The starting design is a nanobody (VHH) modelled against an archaeal HicB family antitoxin of a type II toxin-antitoxin system. It sits with all three CDRs across the target's strands and neighbouring loops, while CDR3 and part of the framework also meet the N-terminal segment. The structures and binding effects described here all come from computation and would have to be confirmed by experiment.

Target sequence: MSDGDPTERSSTDPDLPAGWTVWNDEPEGRRILAYRPDVFDGDEFPPACMPTLYVAAGAPNRPASEAEYGTTRVWRVEFFLEPEVELVPARTYDTREEAVAGARELAAEFARGELDYRGAYQVPREEYFDELDELTGE

Starting nanobody: QVQLVQSGGGLVQAGGSLRLSCAASVRSLYGFMVGWYRQAPGKQRELVADIFGSRYAEYADSGKGRFTISRDNAKNTVYLQMNRLKPEDTAVYYCHADSIASDELGAWGQGTQVTVSS

In silico complex, binder last:
Amino acid sequence: MSDGDPTERSSTDPDLPAGWTVWNDEPEGRRILAYRPDVFDGDEFPPACMPTLYVAAGAPNRPASEAEYGTTRVWRVEFFLEPEVELVPARTYDTREEAVAGARELAAEFARGELDYRGAYQVPREEYFDELDELTGE
Amino acid sequence: QVQLVQSGGGLVQAGGSLRLSCAASVRSLYGFMVGWYRQAPGKQRELVADIFGSRYAEYADSGKGRFTISRDNAKNTVYLQMNRLKPEDTAVYYCHADSIASDELGAWGQGTQVTVSS
């Protein structure tokens, strides 16, 4: 990633739960997981609806400061259904390894149908929820 | 296919500021990673900053604390605000947009020259 070329394309990671792929994985940096990009490709459902896990250092949605990097290494996991809709509150970890494992745990919970995506919305998205019901679970 | 049109470069004295713009020919930038890269003569292209969605911005060390990436959802436009510019920031700056759901390579803007004089 850091060689000046665009980010590597997504790949399959056999250690991830079914449906999840690694879209971006920077050595010792950010990691982005995408759920079923083959479904959320713009045909029936837009890419903006693709469930996504975001692992990065620093506080959510803020530029990291040198003080934050120099005094506290906080790693965060964010899970959103759309860029503006978080499925669970952001979780923080002391190390990248712990954050990556936490993201894998959330990915697994989601794939098993254990997370309440209806509760993340103030208005109904019934066609979307029906699709998620079909994609997740046993 | 996404088309990206850049504007906002030019010549500026050291210590000055510039704002680069990258307008995308899409209905929405949701689901895109949009980034700014730069390439100085004789050097490899390097990432400057990128933003995913509306809020997840990351910065390369070279511009950290001086550069801010942001986006305007109503205009489908991403900005790079560059403050306290140094001669070392002289380069051609490119925007790049990549859809998280697409297999295809992302799209590049046409490039804009930024020249910082001492």
């Amino acid at each position: 990633m850091s060689d000046g070329d665009p980010t590597e394309r997504s790949s399959t990671d056999p250690d991830l739960p079914a449906g999840w792929t690694v879209w971006n994985d920077e050595p010792e940096g950010r990691r982005i997981l995408a759920y079923r990009p083959d479904v959320f490709d713009g045909d029936e459902f837009p890419p903006a609806c693709m469930p996504t896990l975001y692992v990065a250092a620093g506080a959510p949605n803020r530029p990291a400061s040198e003080a934050e990097y120099g005094t506290t290494r906080v790693w965060r996991v964010e899970f959103f259904l759309e860029p503006e809709v978080e499925l669970v509150p952001a979780r923080t970890y002391d190390t990248r390894e712990e954050a990556v494992a936490g993201a894998r745990e959330l990915a697994a919970e989601f794939a098993r149908g254990e997370l309440d995506y209806r509760g993340a919305y103030q208005v109904p998205r019934e066609e979307y929820f029906d699709e998620l019901d079909e994609l997740t679970g046993e | 296919q996404v088309q990206l049109v850049q504007s906002g470069g030019g010549l500026v004295q050291a210590g000055g500021s510039l704002r680069l713009s990258c307008a995308a020919s899409v209905r929405s930038l949701y689901g895109f990673m949009v980034g700014w890269y730069r390439q100085a003569p004789g050097k490899q292209r390097e990432l400057v900053a990128d933003i995913f969605g509306s809020r997840y911005a990351e910065y390369a060390d070279s511009g950290k604390g001086r550069f801010t990436i942001s986006r305007d959802n109503a205009k489908n436009t991403v900005y790079l605000q560059m403050n306290r510019l140094k001669p070392e920031d002289t380069a051609v700056y490119y925007c790049h947009a990549d859809s998280i759901a697409s297999d295809e390579l992302g799209a590049w803007g046409q490039g804009t020259q930024v020249t910082v004089s001492s």

Numbering is sequential along each chain, with no antibody scheme. The binder's M33 and I100 rest on target W23, and its F52 and Y56 on target F80. Binder D50, R55 and D98 form salt bridges with target R30, E86 and R9, respectively. Each mutant is built on the running best and compared with it, and all mutations are in the binder.

S54→K + S99→K + I100→L + D103→Y is predicted to be very harmful. Beforehand, I100 lies against target W23, A34 and M50, and D103 makes a backbone hydrogen bond to target R9. The mutant cannot be placed reliably, so the reshaped side chain at 100 and the added positive charge are only possible causes.

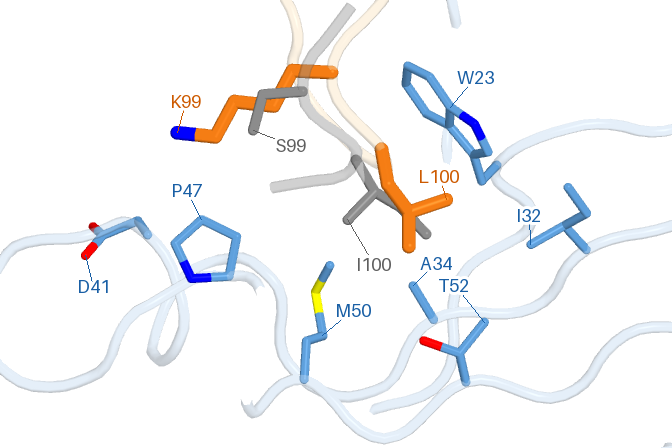
I100→L and S99→K near target W23, A34 and M50, with old side chains gray, new ones orange and target residues blue. These views use one predicted model apiece and draw its polar contacts as dashes; a bond that most other predictions lack is treated as absent in the text.

R55→H + D98→W + A101→V + L105→E is inferior by the score. H55 gives up the salt bridge to target E86 and leans on F80, while W98 keeps target W23 but loses the bridge to R9. V101 moves from target P47 to P37 and D41 as the pose shifts. Lost polar contacts, including backbone hydrogen bonds from CDR3, may explain the decline.

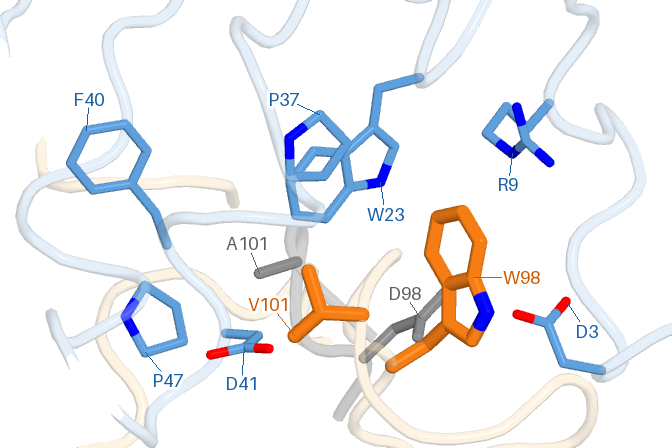
A101→V and D98→W with target R9, W23, P37, D41 and P47.

Y56→H + D98→A + E104→L + G106→E is expected to enhance affinity and becomes the running best. Histidine keeps tyrosine's hydrogen bond to target E78 and its packing against Y54 and F80, using a smaller ring. A98 still touches target W23. The binder shifts, and its positions 98, 102 and 104 let go of target R9, which suggests that those contacts are dispensable. No single mutation can be credited.

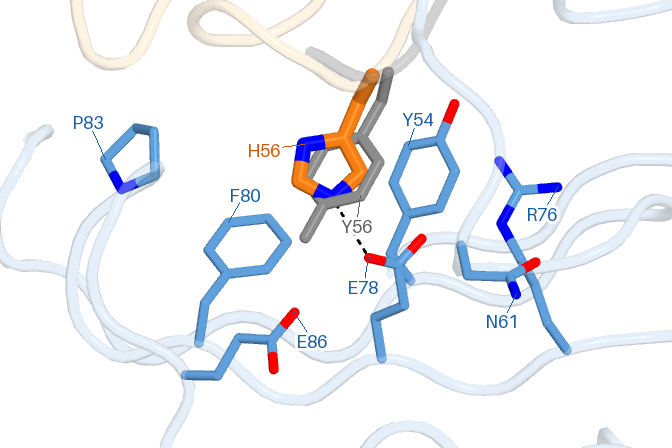
Y56→H among target Y54, E78 and F80.

Y30→V + I100→Y is expected to reduce affinity. V30 retains target A48 and P83 but no longer reaches E84. In the shifted pose, Y100 stays on target W23 and trades A34 and M50 for P37. The aromatic ring may fit that hydrophobic patch less well than isoleucine, though its effect is not isolated.

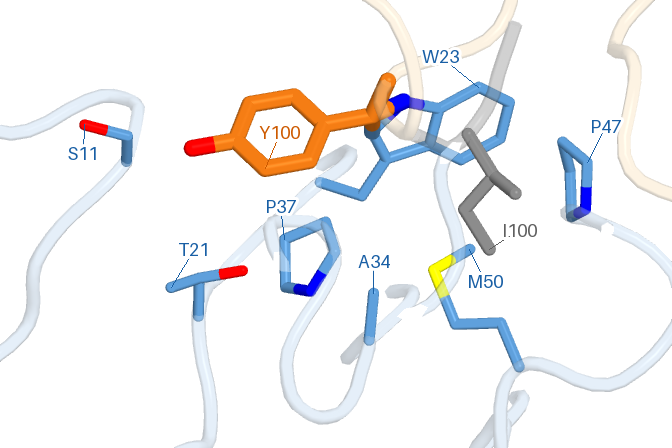
I100→Y beside target W23, A34, P37 and M50.

Y30→S + M33→L + F52→L + G53→T is superior by the score and is carried forward. S30 keeps only target A48, and L33 holds target W23 while leaving R30. As the binder resettles, L52 moves from target F80 to Y54, and T53 packs against target F80 and P83, where glycine offered almost nothing. Threonine plausibly covers surface vacated by the larger aromatic residues.

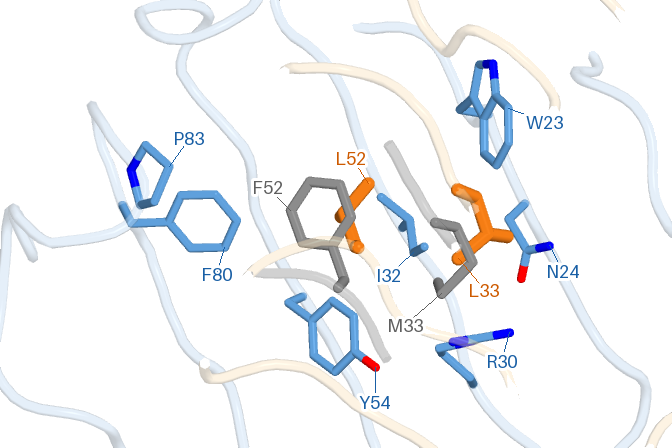
M33→L and F52→L with target W23, R30, Y54 and F80.

D50→Q + T53→W + I100→F + E106→F is far inferior by the score and yields no trustworthy pose. It removes the acids that, in the running best, pair D50 with target R30 and E106 with target R9. It also puts large rings where T53 and I100 already pack, so both lost salt bridges and crowding could contribute.

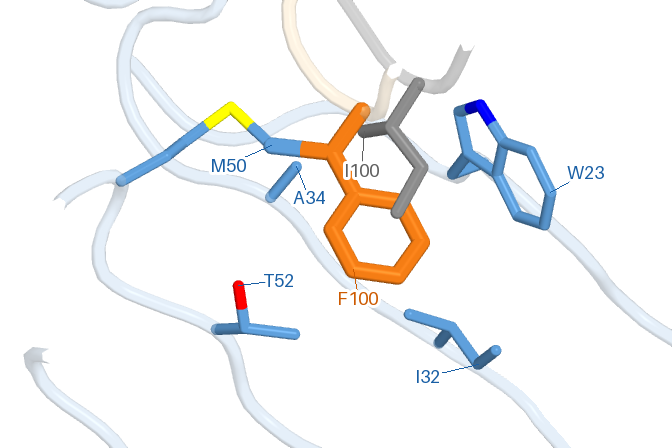
I100→F near target W23, A34 and M50.

E58→D + A101→W is predicted to be harmless but brings no clear gain, so the running best stays. E58 hydrogen-bonds to target Y54 and pairs with R76; the shorter aspartate loses both and lies near the like charge of target E26. W101 keeps target P47 and adds packing on P37 and D41, with a hydrogen bond to the P37 backbone. The pose shifts, separating binder R55 from target E86. Gains and losses may cancel.

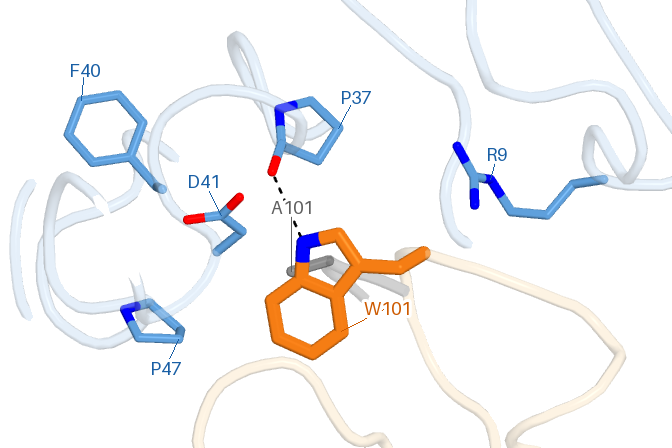
A101→W with target P37, D41 and P47.

S30→F + L52→I + E58→D + E106→N is expected to reduce affinity sharply. The acid at 58 is shortened again, now without W101. Isoleucine changes the branching where L52 meets target Y54, and asparagine removes the charge facing target R9. With no dependable model of the complex, the cause remains open.

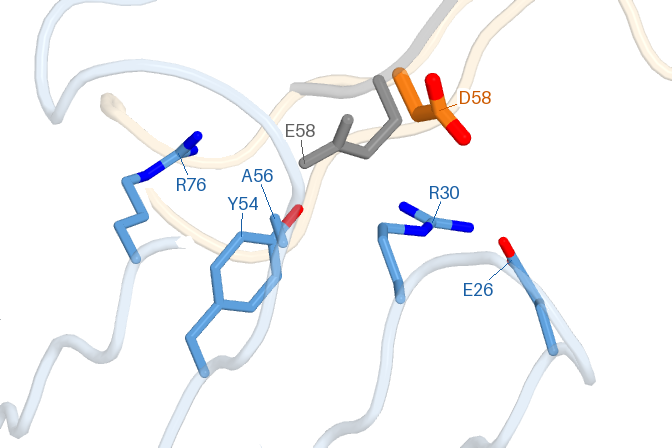
E58→D near target E26, R30, Y54 and R76.

S54→Y + L105→E is predicted to be helpful, and both mutations are kept. Serine has no lasting contact, whereas the binder's new Y54 lies against target P83, and aromatic rings generally pack well on proline. Binder S30 loosens from target A48. Position 105 has no stable partner before or after, so the tyrosine is the more visible explanation, although an effect of the added charge cannot be excluded.

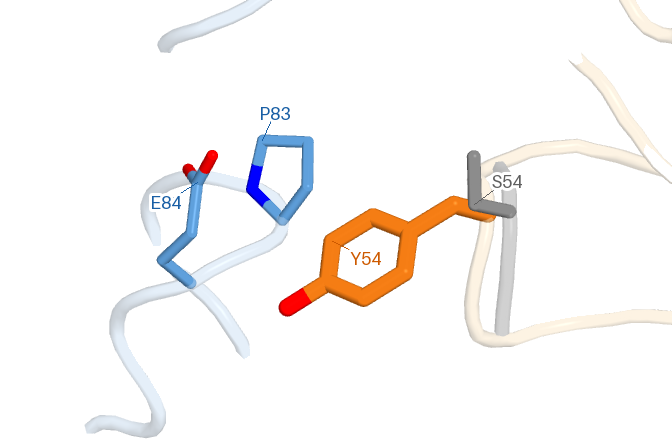
S54→Y beside target P83 and E84.

For L33→I + L52→G + R55→Y + D103→R, the prediction is strongly harmful, and no clear pose emerges. Glycine deletes the side chain that meets target Y54. Tyrosine replaces R55, which both pairs with target E86 and hydrogen-bonds to the backbone of P83. Either loss could undermine the hold of CDR2.

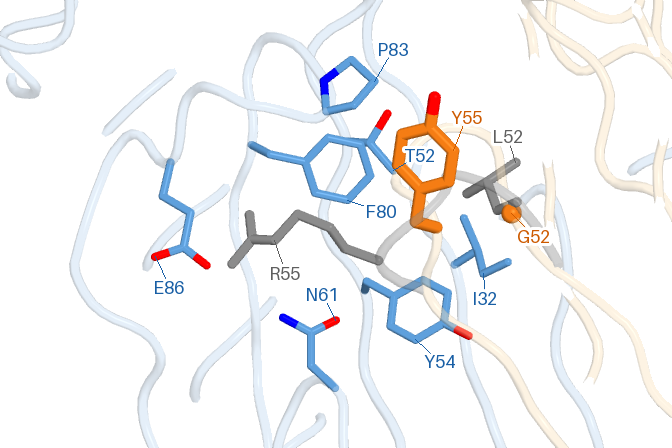
R55→Y and L52→G, laid onto the earlier design's pose, near target Y54, P83 and E86.

S30→Y + L33→M + Y54→S + A57→P is inferior by the score. Of the restored starting residues, Y30 regains target A48 and P83, M33 stays on target W23, and S54 loses target P83. P57 makes no stable contact. The pose shifts and R55 loses its hydrogen bond to target P83, suggesting that this loop is better approached from CDR2 than from CDR1.

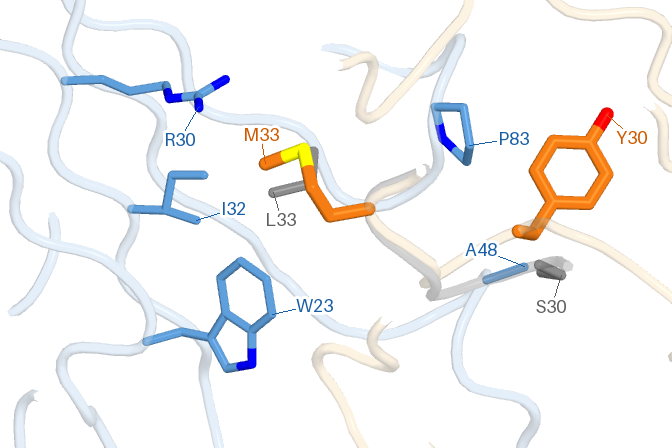
S30→Y and L33→M with target W23, A48 and P83.

D50→Y + L52→F + R55→Y + D103→T is expected to reduce affinity greatly. Tyrosines replace the charged partners of target R30 and E86, and phenylalanine returns at 52, now beside threonine instead of glycine. The mutant's placement is too uncertain to show new contacts, but the missing salt bridges are a reasonable suspect.

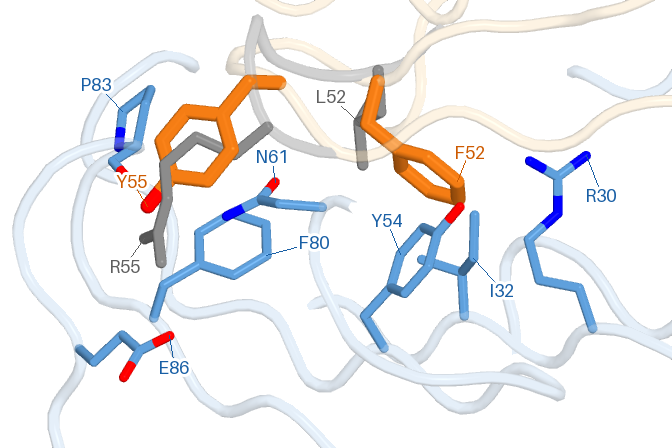
R55→Y and L52→F, laid onto the earlier design's pose, near target Y54, F80 and E86.

S30→F + R55→Q + E58→Q + S102→L is predicted to be harmful. The neutral glutamines lose the salt bridges to target E86 and R76, and Q58 hydrogen-bonds to target E26 instead of Y54. F30 reaches target A48 and P83, while the binder's Y54 comes off P83 in the shifted pose. The new contacts apparently fail to make up for the old.

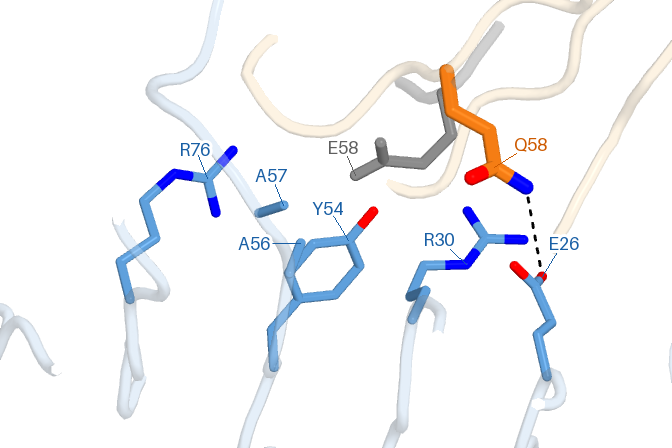
E58→Q among target E26, R30, Y54 and R76.

L33→Y + Y54→I + D103→E + E106→Y is greatly inferior by the score. Y33 keeps target W23 and gains a hydrogen bond to R30, and E103 touches target R9. However, the binder moves, I54 meets target E84 instead of P83, and R55 loses its hydrogen bond to that proline's backbone. These changes do not fully explain so large a drop.

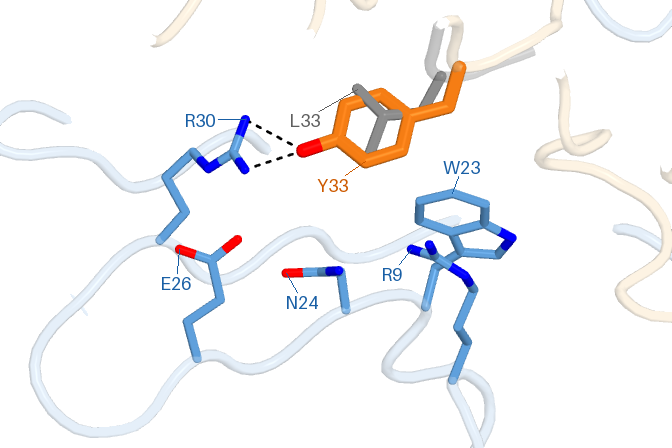
L33→Y beside target W23, E26 and R30.

H96→F + S99→F + A101→I + S102→N is expected to reduce affinity. F99 loses the backbone hydrogen bond to target W23 and only grazes it, while I101 keeps alanine's contacts with target D41 and P47. The shift also takes binder L33 and A98 off W23, although binder L52 reaches it. Disturbed packing around the tryptophan is a likely reason.

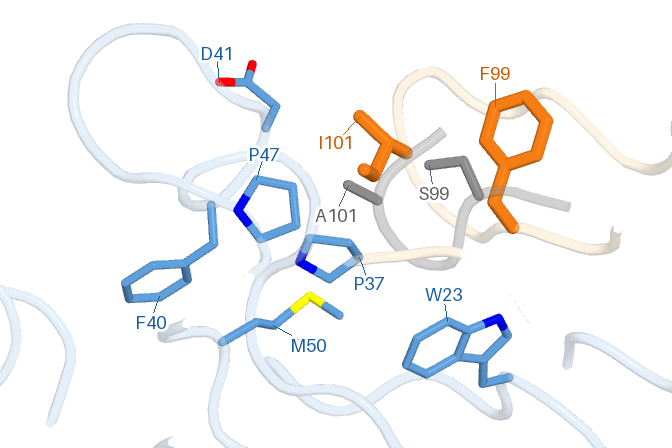
A101→I and S99→F with target W23, D41 and P47.

The best design overall carries Y30→S + M33→L + F52→L + G53→T + S54→Y + Y56→H + D98→A + E104→L + L105→E + G106→E. It is far superior to the start by the score, and its interface is predicted with confidence.

Final nanobody: QVQLVQSGGGLVQAGGSLRLSCAASVRSLSGFLVGWYRQAPGKQRELVADILTYRHAEYADSGKGRFTISRDNAKNTVYLQMNRLKPEDTAVYYCHAASIASDLEEAWGQGTQVTVSS

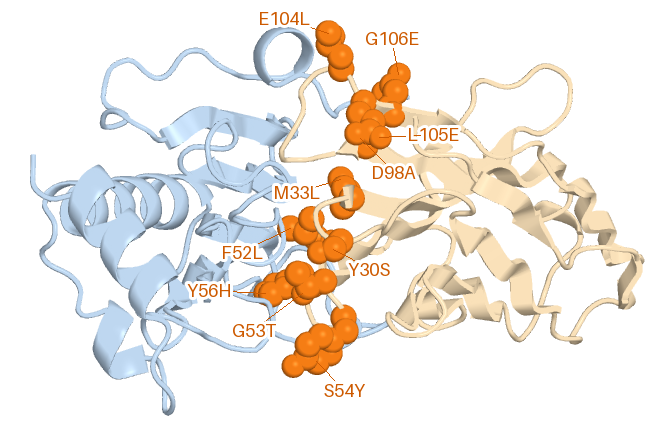
The final complex, with the target pale blue, the binder pale orange and side chains that differ from the start as orange spheres.

The predictions favor a binder that surrounds target W23 with compact, mostly aliphatic residues: L33, A98 and I100, along with a backbone hydrogen bond from S99. I100 also covers target A34 and M50. In CDR2, they favor leucine at 52 against target Y54, threonine at 53 against target F80 and P83, an aromatic ring at 54 on target P83, and a hydrogen-bonding ring at 56 facing target E78. Complementary charges complete the site, with binder D50, R55 and E58 meeting target R30, E86 and R76. Contacts with the target's N-terminal segment appear unnecessary.

Because mutations always come in groups, the preference at any one position is an inference. On that basis, the predictions argue against removing the charge at binder position 50 or 55, replacing I100, putting bulky aromatics at 33, 98 or 99, and restoring a ring at 30 at the expense of CDR2's contacts with target P83.